Nanobody variants against ribonuclease VapC

The target is ribonuclease VapC from the Microgenomates group.

Target sequence: MDKFLIDSDIIIWYLKGRDKEVQLLEELSRKGELFTSVVTIAEIRAGLTKDAKKIIRELKNIFKPLDITEEIAELTGEFKQKYKLDIADMFIAATAVVNKLTLVTYNKKHFSMPQIKLYSVSTPR

Starting nanobody (VHH), numbered sequentially along the chain: QVQLVESGGGLVQTGDSLRLSCAASGRTISKYLMGWFRQAPGKERELVAAISPSGGDTYYADFAKGRFTISRDNAKNMLYLRMSSLKPEDTAVYYCAATFGVGFGVDPKQYKYWGQGTQVTVSS

The predicted pose of the binder on its target:
């Protein structure tokens, strides 16, 4: 059973109702279990104004949130030092590696680490 | 694939109550936004009620508030609509609908899966 870590960009488009992301997430839910990071939850919450508590509650029903552990935080620091990319992306990368998840994101350029397994998605514009 | 089958429609009189059921198969519906829609002859399909995947949040069209109750039983893979104080204006084909995820879409185009509908006819 596959385990997918869903990045914030995909979940945000899904919440806006874009068909591509709704279809992608439904397909992934057939293939395996859906996860998200608490970093992603924070980013989504920051963008919500109406019904935020209800939306976050239902997101947690669909995506199992994963906490930032000390192991994840340390690996995030190592990734930040090595790749010099945005720290939020490095948290996502470390979460995927530590929890052995397949990362689902449009920002493949930011996740070139050999330790990361990427799910093949087309970048939307 | 989610398959949806409505039941419980029929001919009733003004003031009666009726419970519609929607049996889902192919997948558990626990991660699906579910809704009931209706379509009267010559009219567009309109939302009656929607319910979040967990069942914790509901939305009702103005004409349904206070008279209709949407509910779900994720363990049995069922969606329900209890209709009370029925009026002739409620005469329509009632459809069960589903889409993956969260939100309260009032637009039928937001729903991917549809049942074939069940007729409700309310006589004077």
């Amino acid at each position: 059973m596959d385990k997918f870590l869903i990045d914030s960009d995909i979940i945000i488009w899904y919440l806006k109702g874009r068909d591509k992301e709704v279809q992608l997430l439904e397909e992934l839910s057939r293939k395996g279990e859906l996860f998200t990071s608490v970093v992603t939850i924070a980013e989504i919450r920051a963008g919500l104004t109406k019904d935020a508590k209800k939306i976050i509650r239902e997101l947690k029903n669909i995506f199992k949130p994963l906490d930032i552990t000390e192991e994840i935080a340390e690996l995030t620091g190592e990734f930040k030092q090595k790749y010099k990319l945005d720290i939020a992306d490095m948290f996502i990368a470390a979460t995927a590696v530590v929890n052995k998840l397949t990362l689902v994101t449009y920002n493949k350029k930011h996740f070139s680490m050999p330790q990361i397994k990427l799910y093949s998605v087309s970048t939307p514009r | 694939q989610v398959q949806l089958v409505e039941s419980g429609g029929g001919l009733v009189q003004t003031g009666d109550s009726l419970r519609l059921s929607c049996a889902a198969s192919g997948r558990t519906i626990s991660k699906y936004l579910m809704g009931w829609f209706r379509q009267a002859p010559g009219k567009e399909r309109e939302l009656v009620a929607a319910i979040s995947p967990s069942g914790g949040d509901t939305y009702y069209a103005d004409f349904a508030k206070g008279r209709f109750t949407i509910s779900r039983d994720n363990a049995k893979n069922m969606l329900y609509l209890r209709m009370s104080s029925l009026k002739p204006e409620d005469t329509a084909v009632y459809y069960c609908a589903a889409t993956f995820g969260v939100g309260f879409g009032v637009d039928p185009k937001q729903y991917k899966y549809w049942g074939q509908g069940t007729q409700v006819t309310v006589s004077s």

All structures and binding outcomes here come from computation, and none has been measured.

The first variant carries G101S in the binder's CDR3, where the glycine only grazes target Y14 and I62. Predicted affinity increases, and this variant becomes the incumbent. S101 still just brushes target Y14, while the backbone hydrogen bond from binder V102 to that tyrosine disappears. The contacts do not explain the gain. One possibility is that serine, being less flexible than glycine, steadies the loop.

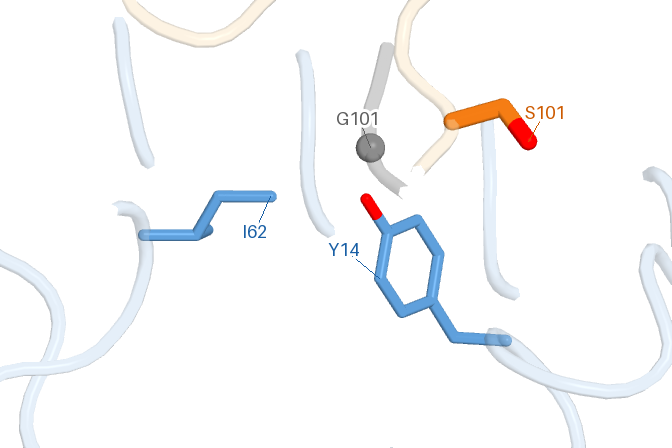
G101S beside target Y14 and I62, with the old side chain in gray, the new one in orange and target residues in blue. The close-ups each come from a single predicted structure, whose polar contacts are dashed; the discussion ignores those that don't recur across predictions.

Two CDR3 swaps come together next, F100Y and Y113D. Binder F100 lies against target Y14, L25, E26, S29 and I62, and binder Y113 rests on target E26 and hydrogen bonds to it. The pair is predicted to impair binding severely and is dropped. No reliable bound arrangement emerges. A hydroxyl may fit poorly in the partly nonpolar patch, and an aspartate may repel E26, but this variant cannot separate the two effects.

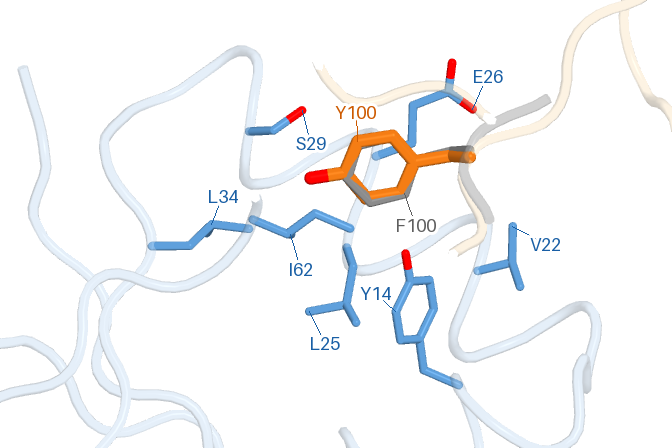
F100Y among target residues including Y14, L25, E26, S29 and I62.

Y113L changes only the binder tyrosine that leans on target E26 and hydrogen bonds to it. The variant underperforms in silico by a wide margin, so Y113 stays. Leucine finds no lasting contact with the target, and the salt bridge from neighboring binder K112 to E26 is also lost. Leucine can neither reach as far as tyrosine nor donate a hydrogen bond from its side chain, which probably makes it a poor partner for a carboxylate.

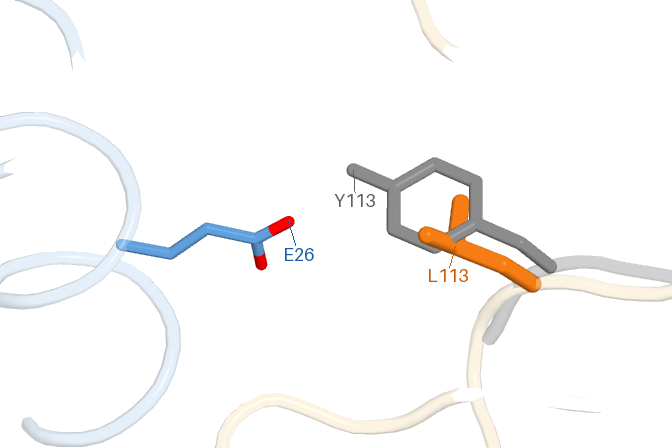
Y113L shown with target E26.

In CDR1, Y32D replaces another binder tyrosine that contacts and hydrogen bonds to target E26. Predicted affinity decreases sharply, and the incumbent stands. D32 has no stable partner, and the surrounding contacts shift. Binder K31 gains a hydrogen bond to target S29, for example, but binder S30 loses its backbone hydrogen bond to target N61, and binder D57 its salt bridge to target K54. Exchanging a donor for a negative charge beside a glutamate is a likely cause.

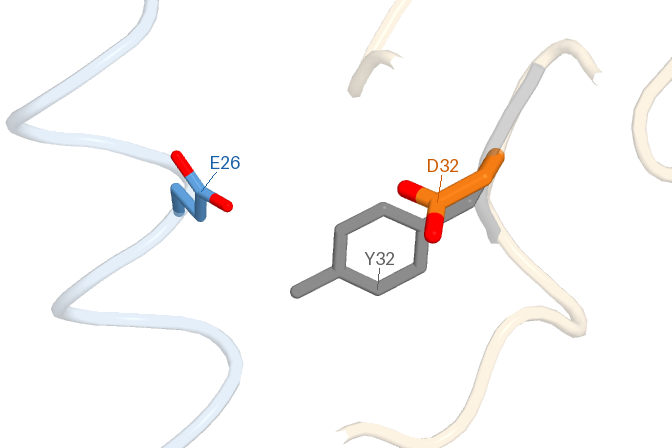
Y32D shown with target E26.

S101P returns to the CDR3 serine, which has only a glancing contact with target Y14. This swap is predicted to impair binding greatly, and serine is retained. The modelled complex is too uncertain for contacts to be read. Proline restricts the backbone and removes its amide hydrogen, so it may force an unsuitable loop shape. Together with G101S, this suggests that position 101 matters through conformation more than through direct contact.

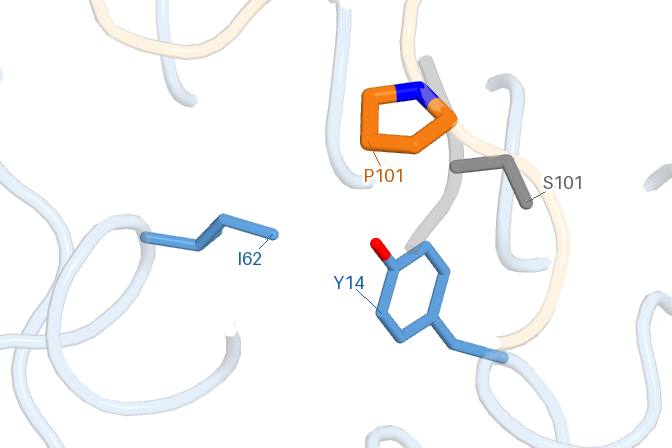
S101P near target Y14 and I62.

Y32L puts a nonpolar side chain in place of the binder tyrosine whose ring and hydroxyl meet target E26. In silico the variant underperforms heavily and is set aside. L32 scarcely reaches E26. Binder V102 picks up contact with target I62, but binder R27 and K31 lose their packing against target R30 and I62, respectively, and the salt bridge to target K54 goes. Since a neutral replacement also fares badly, the missing tyrosine interactions probably matter in their own right.

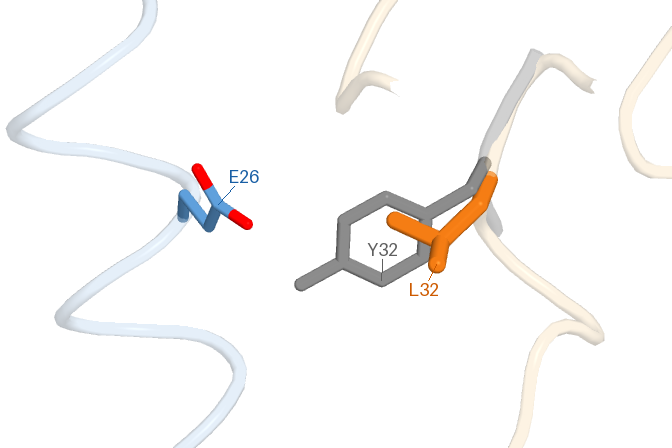
Y32L alongside target E26.

F100E swaps out the CDR3 phenylalanine that nestles among target Y14, L25, E26, S29 and I62. There is a large decrease in predicted affinity, so F100 remains. The binder cannot be placed on the target with confidence. The likely difficulty is that a carboxylate is costly to bury against leucine and isoleucine, and here it would also sit close to the negative charge of E26.

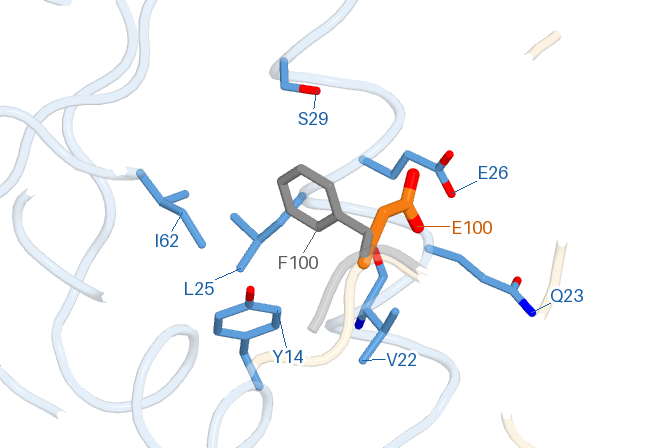
F100E laid onto the earlier design's pose, with target residues including Y14, L25, E26, S29 and I62.

The next swap is S54R in CDR2. The binder serine hydrogen bonds to target E58 through both its backbone and its side chain. Arginine is predicted to impair binding markedly and is not kept. No trustworthy pose results, so any explanation is tentative. Although E58 offers an opposite charge, target R57 is close by, and a long, positively charged side chain may be repelled or fail to find a useful orientation.

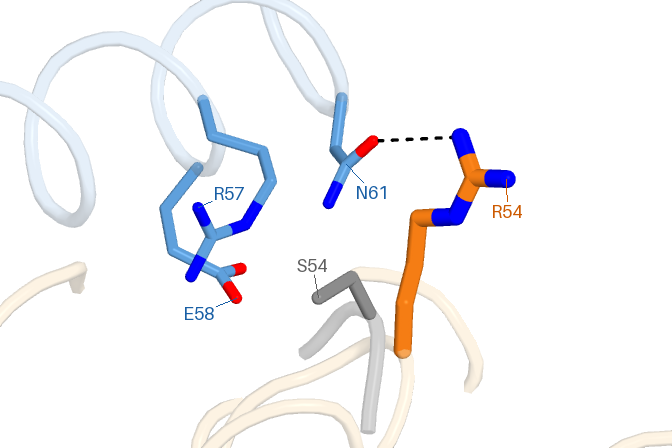
S54R near target R57, E58 and N61.

S54R is then combined with D57E. In the incumbent, binder S54 hydrogen bonds to target E58, while binder D57 forms salt bridges with target K54 and R57 and lies near the like charge of E58. The double variant falls far short, underperforming the incumbent in silico, and neither swap is carried forward. Its placement is again uncertain. Lengthening the acidic side chain does not rescue the arginine, and the effect of D57E alone remains unknown.

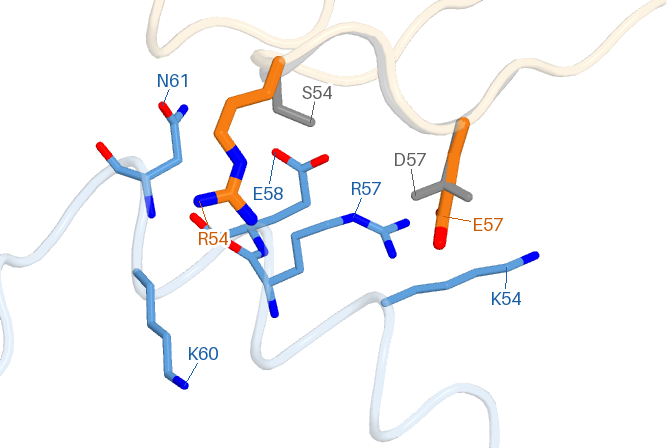
S54R and D57E laid onto the earlier design's pose, with target K54, R57, E58, K60 and N61.

R27Q alters a CDR1 arginine that lies against target R30, positive charge beside positive charge. Predicted affinity is essentially unchanged, and the incumbent keeps R27. Glutamine preserves the packing on R30 without the like charge. That repulsion apparently costs little, perhaps because water screens it and both long side chains can move.

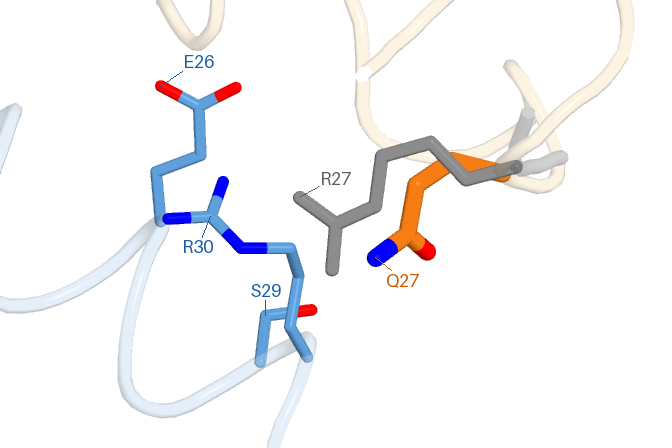
R27Q with target E26, S29 and R30.

With S54M, the binder serine that hydrogen bonds to target E58 becomes a methionine. The variant performs about level with the incumbent in silico and is not adopted. M54 gives up the hydrogen bonds and instead lies along target R57, E58 and N61. The added packing plausibly offsets the lost polar interactions. A long side chain can evidently fit here, which suggests that length alone is not the trouble with arginine.

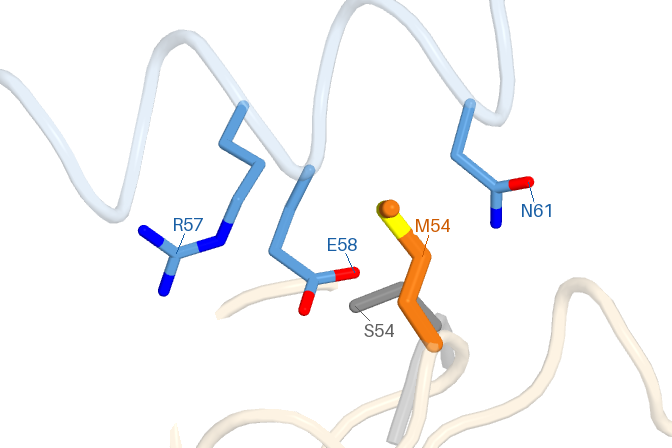
S54M beside target R57, E58 and N61.

Another variant pairs S52T in CDR2 with Q110K in CDR3. Binder S52 touches and hydrogen bonds to target E58, whereas binder Q110 has no persistent target contact. Together the swaps are predicted to improve binding, and both join G101S in the incumbent. T52 keeps the serine's interactions, and K110 comes just within reach of target D19. Threonine may hold its hydroxyl more firmly in place, and lysine may be attracted to the aspartate, but neither can be credited separately.

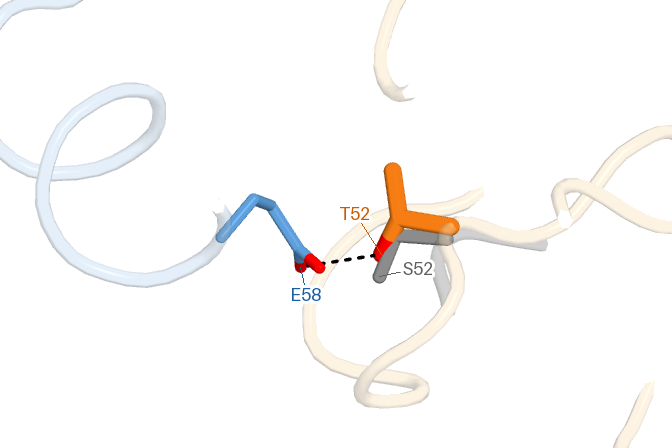
S52T shown with target E58.

Y32S is made on this new incumbent, where the binder tyrosine still packs against target E26 and hydrogen bonds to it. Predicted affinity decreases, so Y32 is kept. S32 makes no sustained contact. Binder T28 settles against target S29 and R30, while binder R27 loses a hydrogen bond to S29 and binder V102 loses its packing on target Y14. Serine has a hydroxyl but seems too short to deliver it. The aspartate, leucine and serine results all point to a need for tyrosine's combination of reach, ring and donor.

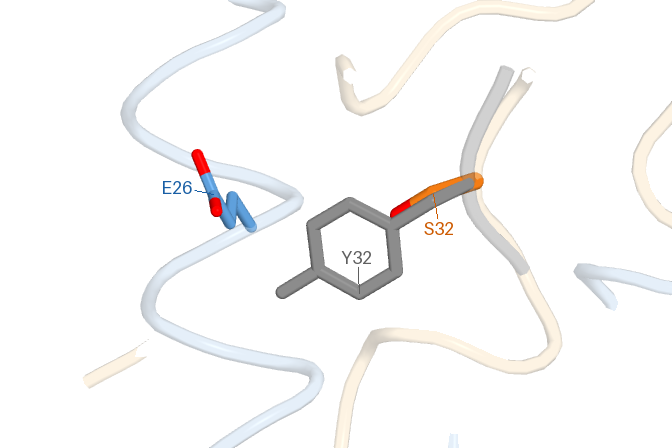
Y32S shown with target E26.

S54T adds a methyl group to the CDR2 serine whose backbone and hydroxyl bond to target E58. This variant outperforms the incumbent in silico and replaces it. T54 preserves those hydrogen bonds and also packs against target E58 and N61. Where methionine trades hydrogen bonding for packing, threonine supplies both, which probably accounts for its advantage.

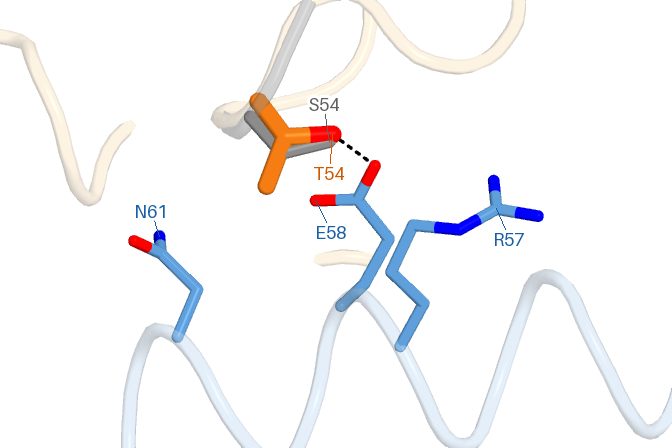
S54T beside target R57, E58 and N61.

T54R then replaces that binder threonine, with its hydrogen bonds to target E58 and its packing on E58 and N61. Predicted affinity decreases steeply, and T54 stays. The arginine rests only on N61 and forms no salt bridge with E58. Lost hydrogen bonds are unlikely to be the whole story, since methionine manages without them. Arginine loses the packing on E58 as well, possibly because the nearby positive charge of target R57 steers it away.

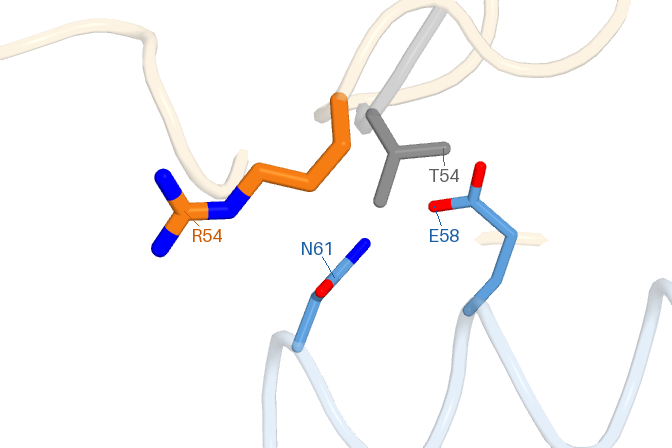
T54R with target E58 and N61.

G103V gives a side chain to a CDR3 glycine that has no regular contact with the target. The swap is predicted to improve binding and enters the incumbent. V103 now sits against target L15. A small branched hydrocarbon suits a leucine surface, so the gain probably comes from burying more nonpolar area, perhaps helped by a less flexible loop.

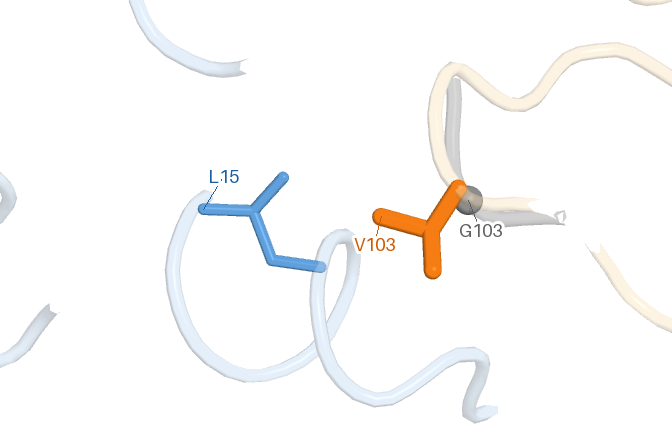
G103V shown with target L15.

R27E reverses the charge of the CDR1 arginine that rests against target R30. Predicted affinity holds about steady, leaving the incumbent as it is. E27 keeps the packing and forms a salt bridge with R30, and binder Y113 gains a hydrogen bond to the same arginine. The cost of taking water away from these groups may cancel their attraction. As with R27Q, charge at this position seems to matter little.

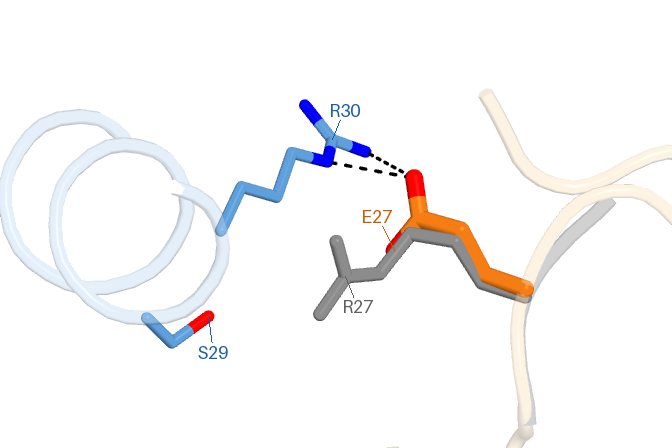
R27E near target S29 and R30.

The best design overall carries S52T, S54T, G101S, G103V and Q110K. It far outperforms the starting nanobody in silico, and its interface is predicted with confidence.

Final sequence: QVQLVESGGGLVQTGDSLRLSCAASGRTISKYLMGWFRQAPGKERELVAAITPTGGDTYYADFAKGRFTISRDNAKNMLYLRMSSLKPEDTAVYYCAATFSVVFGVDPKKYKYWGQGTQVTVSS

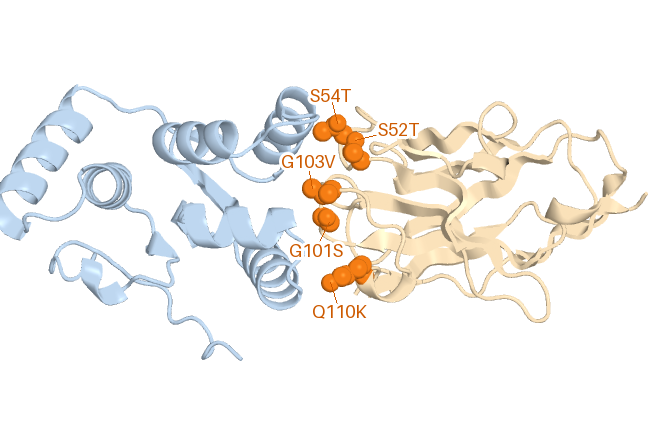
The whole final complex, with the target in pale blue, the binder in pale orange and the side chains that differ from the start as orange spheres.

The predictions favor a binder that covers the target's nonpolar patch and offers well-placed hydrogen bond donors to its glutamates E26 and E58. On the patch, binder F100 meets target Y14, L25 and I62, and a valine at binder position 103 extends the coverage to target L15. Target E26 is best served, among the residues tried, by tyrosines at binder positions 32 and 113, accompanied by a salt bridge from binder K112. Target E58 pairs with short hydroxyl side chains at binder positions 52 and 54, with threonine preferred at 54, and binder V102 packs against it too.

Around this core, binder D57 forms a salt bridge with target K54. In the final model, binder K110 forms one with target D19 and hydrogen bonds to the backbone of target G17, although its benefit is never separated from that of T52. Serine is favored over glycine at binder position 101, while position 27 accepts arginine, glutamine or glutamate about equally.

The predictions argue against replacing either tyrosine that meets target E26, placing an acid at binder position 32 or 100, putting proline at 101, or putting arginine at 54. An opposite charge nearby is not enough to ensure a predicted gain. What they favor is modest added bulk that keeps the hydrogen bonds to both glutamates and extends the packing around them.